# Nanobody design against a C-type lysozyme inhibitor domain-containing protein

The target, from Alphaproteobacteria: MRTPEIRSLFQNALLLAAASYLLAGCDELTRFTQERYECGNNPNGLVEIDFREFKKGSEAAVTFTDETIKMPIIESSDERFTLASQGLIVRVDRGSGTIRLTRGTSYRNVKCKKSKFRM

The starting nanobody, numbered sequentially like the target: EVQLLESGGGLVQAGDSLRLSCAASGRTSDIFPMGWFRQAPGKEREFVAAINWIDGSTYYADSVKGRFTISRDNAKNTVYLQMNSLKPEDTAIYYCAAGDPFYDGSLLSPKNYQYWGQGTQVTVSS

In silico complex, binder last:
Amino acid sequence: MRTPEIRSLFQNALLLAAASYLLAGCDELTRFTQERYECGNNPNGLVEIDFREFKKGSEAAVTFTDETIKMPIIESSDERFTLASQGLIVRVDRGSGTIRLTRGTSYRNVKCKKSKFRM
Amino acid sequence: EVQLLESGGGLVQAGDSLRLSCAASGRTSDIFPMGWFRQAPGKEREFVAAINWIDGSTYYADSVKGRFTISRDNAKNTVYLQMNSLKPEDTAIYYCAAGDPFYDGSLLSPKNYQYWGQGTQVTVSS
């Protein structure tokens, strides 16, 4: 009577601790793997920027009113993405959703709405 | 706000060099579009040089190309204008300017710069 009940209580406590650890581990392994910036009507014609990968050297999809182009990420941090291709530079402020476009001496800004997605 | 302080002006002879400095203070985390302008007595303020704050590309007025060099030290929030082979026609008050990166604009246009230094006099005697 004494020994079997005590062992069962210890086994249940161990299983509860293991389950708690696994749940905490699963929460910590969940990551955002996609980040999208949706831009409303604006005079600069930027519609959307879609990041499927975040590392330097990966490409993001940049959608204008009449085309989508893939641009390499040349800077990636918690605060910013910078994209550059053929004289166009796109700087994304990840906190505000402000997108800065530069080409030559001209610079433009578009405010966009950020969305995050998990996989 | 942003405050700009120019230094390095003076009186020199034709053919001499000067280095102007412009220290920016105030807001700490933004890097701004910055440039140099100049104004001679009785003339309108004119573009001299600018540097793009994102890719560091540089732009110059035709009258100074090959003689002047703009550069930036982001760690010090400071922009420089190295002026070589100075001519009497370069005599002017030189102004440092910074634009608000949240506005649309052009690096060449003084109206697209919201912050201006007090100016530093450069006088080139023949």
């Amino acid at each position: 009577m004494r020994t079997p009940e005590i062992r069962s209580l210890f086994q249940n406590a161990l299983l509860l601790a293991a389950a708690s650890y696994l749940l905490a581990g699963c929460d910590e392994l969940t990551r955002f793997t996609q980040e999208r910036y949706e831009c409303g009507n604006n005079p600069n014609g930027l519609v959307e920027i879609d990041f499927r990968e975040f590392k330097k050297g990966s490409e993001a999809a940049v959608t204008f009113t009449d085309e989508t182009i893939k641009m390499p990420i040349i800077e990636s941090s918690d605060e910013r993405f910078t994209l550059a291709s053929q004289g166009l530079i796109v700087r994304v402020d990840r906190g505000s959703g402000t997108i800065r476009l530069t080409r030559g001496t001209s610079y433009r800004n578009v405010k966009c709405k950020k969305s995050k997605f998990r996989m | 706000e942003v405050q700009l302080l120019e230094s390095g002006g003076g009186l020199v002879q034709a053919g001499d060099s000067l280095r102007l400095s412009c220290a920016a203070s105030g807001r700490t985390s933004d890097i701004f579009p910055m440039g140099w302008f100049r104004q001679a007595p009785g003339k309108e303020r004119e573009f001299v040089a600018a540097i793009n704050w994102i890719d560091g590309s540089t732009y110059y007025a035709d009258s100074v190309k090959g003689r002047f060099t703009i550069s930036r030290d982001n760690a010090k929030n400071t922009v420089y204008l190295q002026m070589n082979s100075l001519k009497p026609e370069d005599t002017a008050i030189y102004y440092c300017a910074a634009g608000d990166p949240f506005y649309d604009g052009s690096l060449l246009s003084p109206k697209n710069y919201q912050y201006w230094g007090q100016g530093t006099q450069v006088t080139v005697s023949s």

All structures and binding outcomes here are computed predictions, and none comes from an experiment.

## L107->F

Binder L107, in CDR3, pairs backbones with target T105 and rests against T105 and Y107. What does an aromatic ring do here?

Predicted affinity falls, so the starting design remains the parent. The local contacts persist, but binder W53 leaves target Y107, binder F32 meets R100 and Y107, and binder D30 pairs with R80. These shifts do not clearly explain the loss.

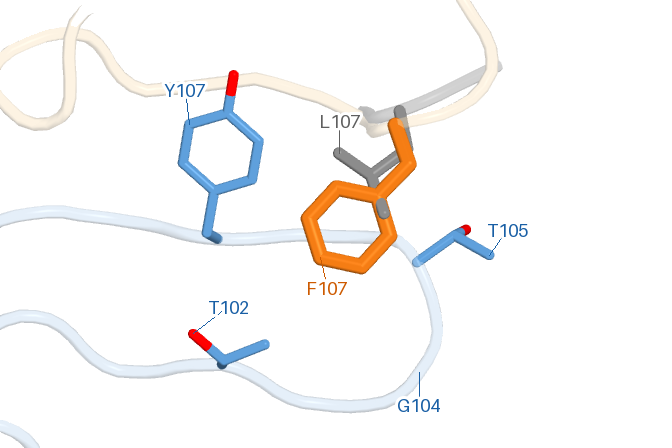
L107->F near target T102, G104, T105 and Y107, with the old side chain gray, the new one orange and target residues blue. Throughout, dashed lines are the polar contacts of just the one model drawn; a bond that most other predictions lack is treated as absent in the text.

## Y59->F

In CDR2, Y59 lies against target loop residues G104 and T105 and hydrogen-bonds to the G104 backbone. Does its hydroxyl matter?

Predicted binding holds about level, and the parent stays. Phenylalanine keeps the packing without the hydrogen bond, which therefore seems dispensable.

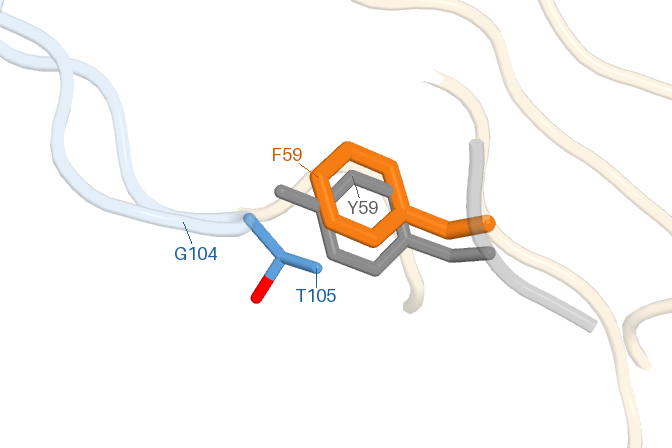
Y59->F beside target G104 and T105.

## Y59->L

Can leucine replace the ring that Y59 lays against that loop?

This change is predicted to diminish binding sharply. No reliable binding arrangement emerges. Since phenylalanine is tolerated, the flat aromatic surface is probably what counts.

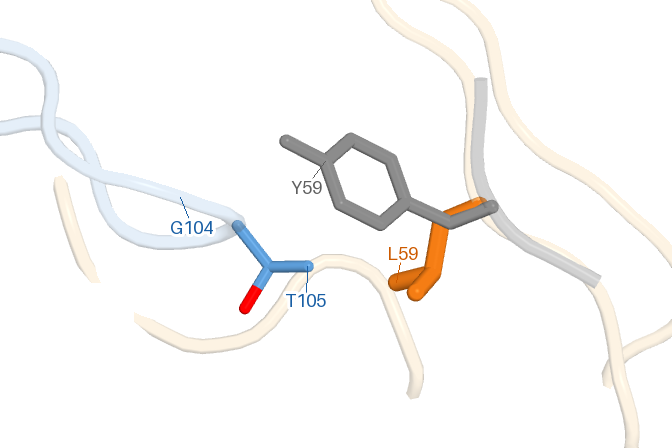
Y59->L laid onto the parent's pose, with target G104 and T105.

## S106->L

Binder S106, in CDR3, only grazes target T105 and Y107. Would a larger hydrophobic side chain make more of this spot?

The candidate scores far below the parent and finds no dependable pose. Leucine may disturb the loop between binder G105 and L107, both of which pair with the target's backbone.

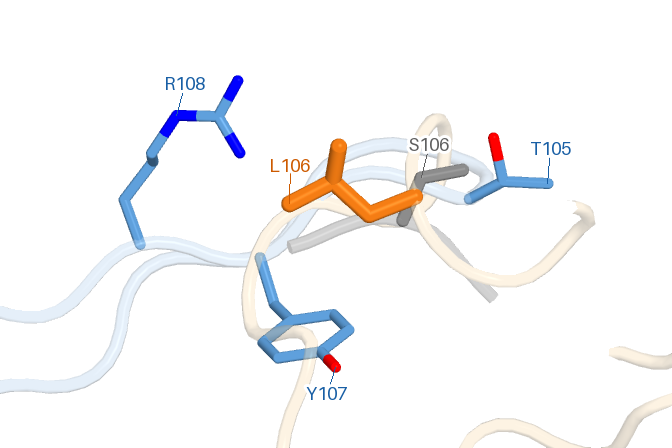
S106->L placed on the parent's pose, near target T105, Y107 and R108.

## D104->G

CDR3's D104 leans on target R108 and hydrogen-bonds to the N109 backbone. What happens without its side chain?

Predicted affinity falls steeply, and the binder's placement becomes uncertain. Aspartate plausibly anchors the loop, with a charge suited to the neighboring arginine.

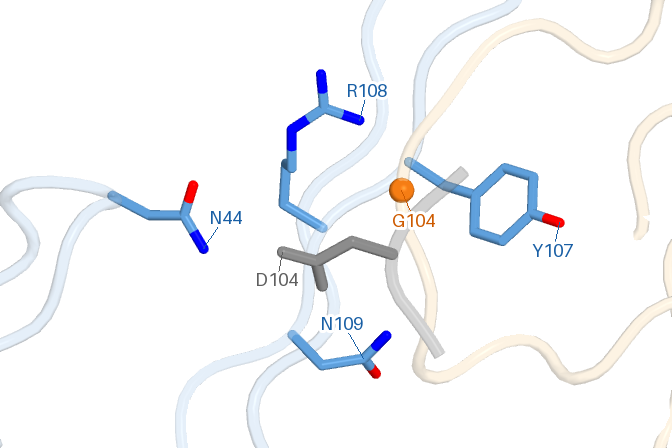
D104->G overlaid on the parent's pose, with target Y107, R108 and N109.

## F102->L + L107->F

Binder F102, in CDR3, touches target T98, while L107 sits against T105 and Y107. How does exchanging their side chains play out?

The pair is expected to reduce affinity. L102 gives up T98 and makes a backbone hydrogen bond to target N109. Binder F32 and P33 replace W53 on target Y107. The loss resembles that from L107->F alone, so it says little about L102.

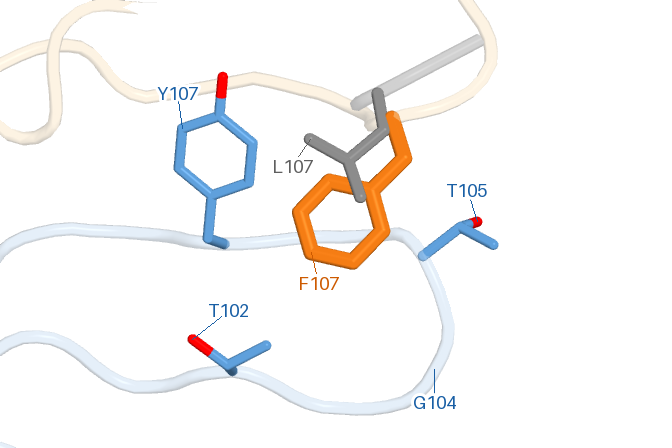
L107->F among target T102, G104, T105 and Y107.

## S106->I

Does isoleucine, which branches closer to the backbone than leucine, suit the spot where S106 brushes target T105 and Y107?

It scores far below the parent, with no trustworthy pose. Both substitutions suggest that this position needs something small or polar.

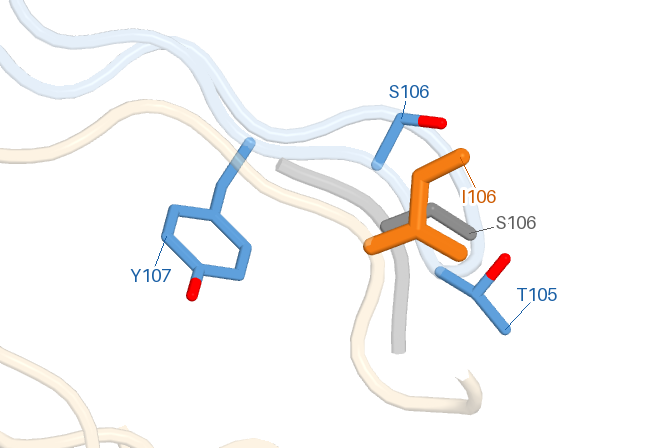
S106->I near target T105, S106 and Y107.

## D104->W

Could a broad ring against target R108 substitute for D104's packing there and its hydrogen bond to N109?

Affinity is predicted to drop heavily, and the complex is poorly defined. Like glycine, tryptophan lacks the carboxylate that probably secures this position.

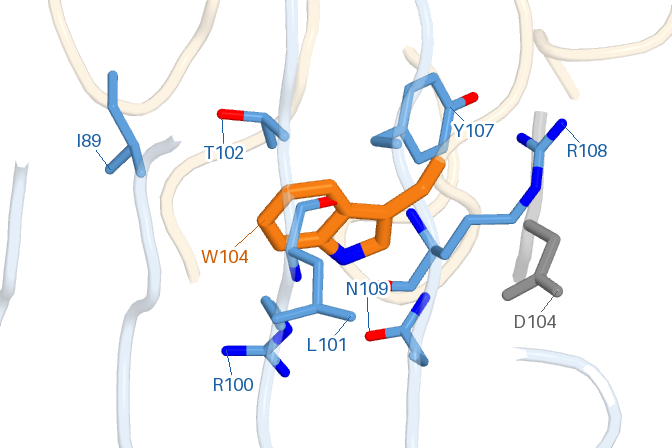
W replacing D104 on the parent's pose, with target residues including R100, Y107, R108 and N109.

## I54->D + F102->L

I54, in CDR2, contacts target strand residues I89 and R91, and F102 contacts T98. What follows from an acid at the first position and leucine at the second?

Predicted affinity rises, and this candidate becomes the parent. D54 forms salt bridges with target R91 and R100 and a backbone hydrogen bond to R80, while L102 just skims N109. Binder F32 settles on target R100 and Y107, and P33 on Y107, as W53 withdraws. Charge pairing is an attractive explanation, though this comparison cannot separate the changes.

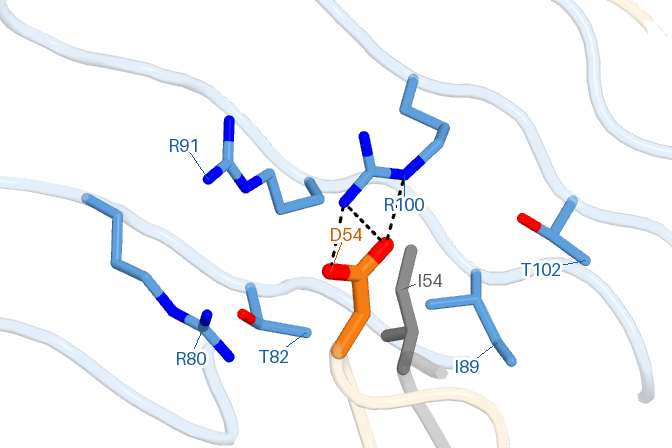
I54->D among target residues including R80, I89, R91 and R100.

## L107->F

The parent now carries D54 and L102, and L107 still contacts target T105 and Y107. How does phenylalanine fare in this setting?

It is predicted to boost binding and is carried forward. F107 keeps those contacts and reaches target T102. Binder S106 gains a hydrogen bond to the T105 backbone, although Y59 loses its packing on G104.

This candidate differs from the earlier F102->L + L107->F only by I54->D, which isolates a predicted benefit from the aspartate. D54 may seat the binder so that the ring becomes useful.

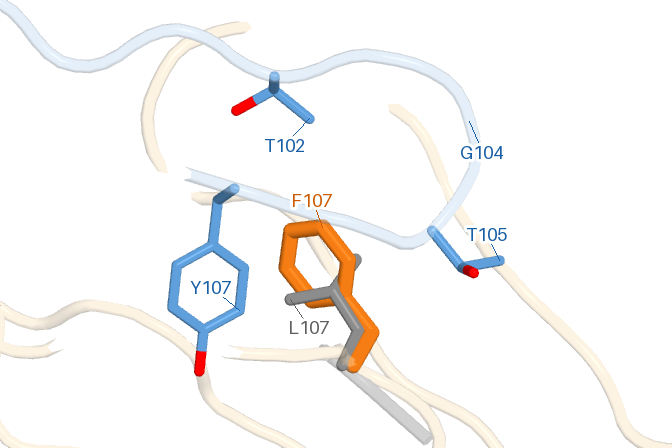
L107->F with target T102, G104, T105 and Y107.

## N52->W + G105->D

CDR2's N52 lightly touches target I89 and T102, and CDR3's G105 pairs backbones with target Y107. Can these positions take more bulk?

Together the changes are expected to reduce affinity greatly. No convincing pose remains. Either could crowd the interface, and neither can be singled out.

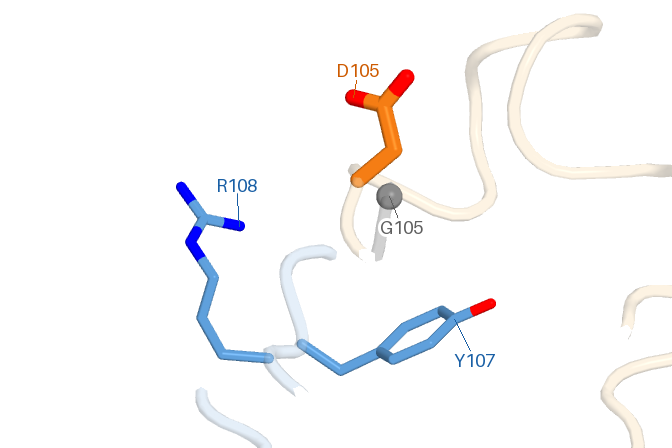
G105->D near target Y107 and R108.

## F32->Q

F32, in CDR1, lies against target R100 and Y107. Will a polar side chain serve as well?

The candidate scores far below the parent. Glutamine retains R100 but loses Y107, suggesting that the ring is valuable for engaging both.

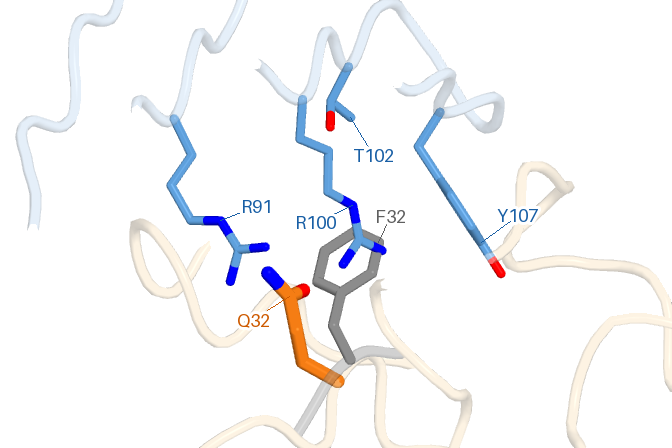
F32->Q near target R91, R100, T102 and Y107.

## D104->Y

Tyrosine offers both a ring and a hydroxyl. Can it take over D104's contacts with target R108 and N109?

Predicted affinity falls a long way. Y104 still meets R108, but the hydrogen bond to N109 disappears, as does binder S106's to T105. Binder D30 also approaches the like-charged target D93. All the replacements at 104 point to a need for the compact acid.

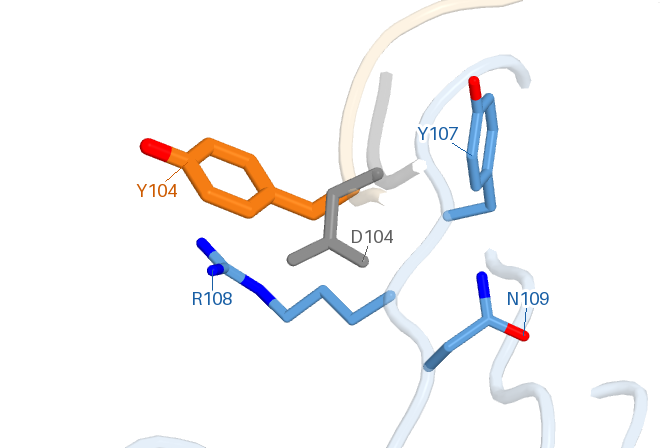
D104->Y beside target Y107, R108 and N109.

## G105->T

Is there room for threonine where binder G105 hydrogen-bonds to the backbone of target Y107?

The change is predicted to diminish binding severely, leaving the pose unresolved. Close backbone pairing may require glycine's size or flexibility, which would also fit the result with G105->D.

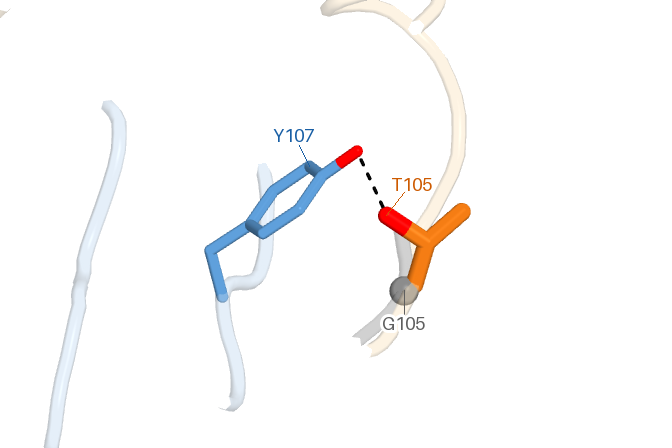
G105->T beside target Y107.

## L102->M

Binder L102 makes only glancing contact with target N109. Does flexible methionine find more?

Predicted affinity is essentially unchanged, and leucine stays. Methionine's contact is equally marginal, so this side chain probably contributes little.

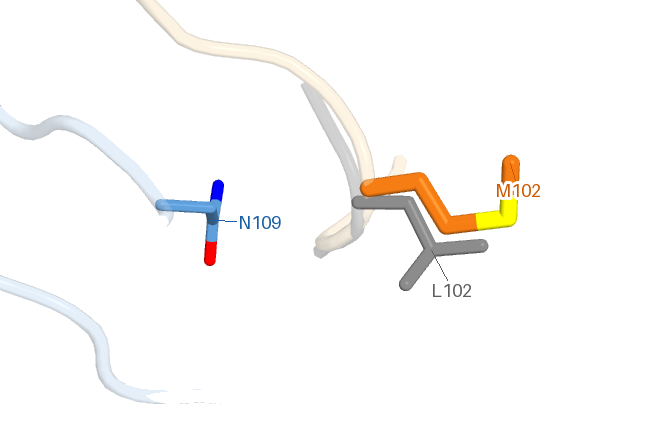
L102->M near target N109.

## W53->D

W53, in CDR2, touched target Y107 at the start but has no stable partner in the parent. What does aspartate do in its place?

It is expected to enhance affinity, and the candidate becomes the parent. D53 only brushes target R80. Binder D54 adds a backbone hydrogen bond to T82, while D30 loses a salt bridge with R91. The gain may come from extra negative charge near the arginines, or from removing an idle bulky ring.

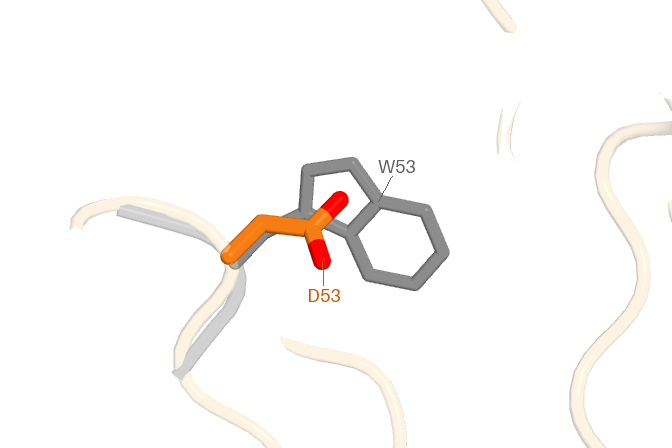
W53->D, with no target residue close enough to be drawn.

## P33->D + L108->Y

CDR1's P33 rests on target Y107, and CDR3's L108 on T105. What do another acid and another ring bring?

The candidate scores far below the parent. Binder D33 forms a salt bridge with target R100, D53 forms one with R80, and Y108 stays on T105. However, F32 loses R100 and Y107, and D54 loses its hydrogen bond to R80. The new salt bridges may not repay the lost packing, though either change could be responsible.

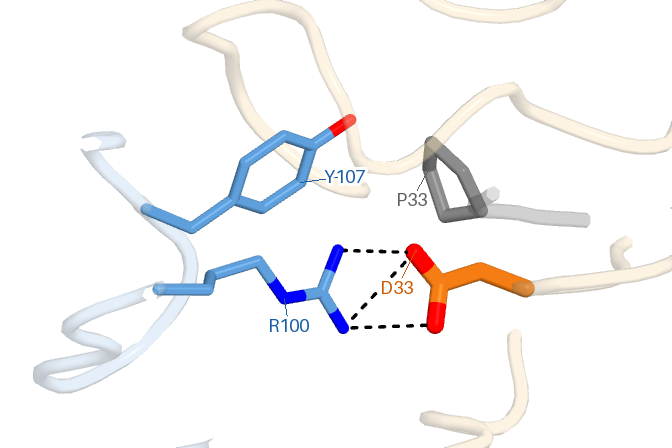
P33->D near target R100 and Y107.

## What the target wants

The best design carries W53->D + I54->D + F102->L + L107->F. It scores far above the start, with a confidently predicted interface.

Its sequence: EVQLLESGGGLVQAGDSLRLSCAASGRTSDIFPMGWFRQAPGKEREFVAAINDDDGSTYYADSVKGRFTISRDNAKNTVYLQMNSLKPEDTAIYYCAAGDPLYDGSFLSPKNYQYWGQGTQVTVSS

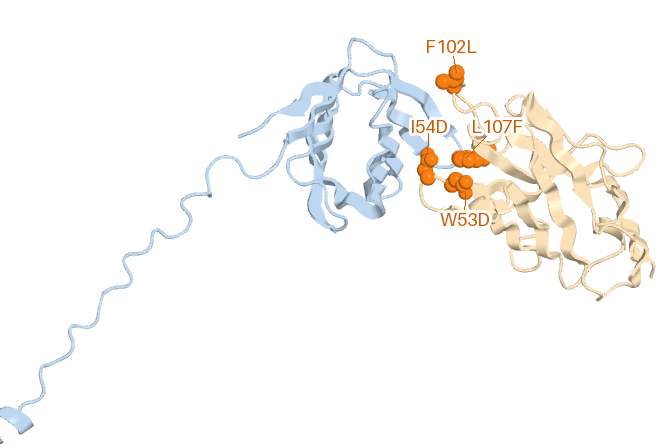
The final complex, with the target pale blue, the binder pale orange and side chains that differ from the start as orange spheres.

The predictions favor a CDR3 that follows the target's backbone from T105 to N109. That means keeping binder D104 as a compact acid, G105 as glycine and S106 small and polar.

Around this stretch, they favor aromatic rings: binder F32 against target R100 and Y107, tyrosine or phenylalanine at 59 against the G104–T105 loop, and, with D54 present, F107 against T102, T105 and Y107. Binder D54 suits target R91 and R100, and D53 helps near R80. Position 102 accepts leucine or methionine.

The predictions disfavor bulk at binder positions 104 to 106, losing the rings at 32 or 59, and adding salt bridges at the expense of established packing.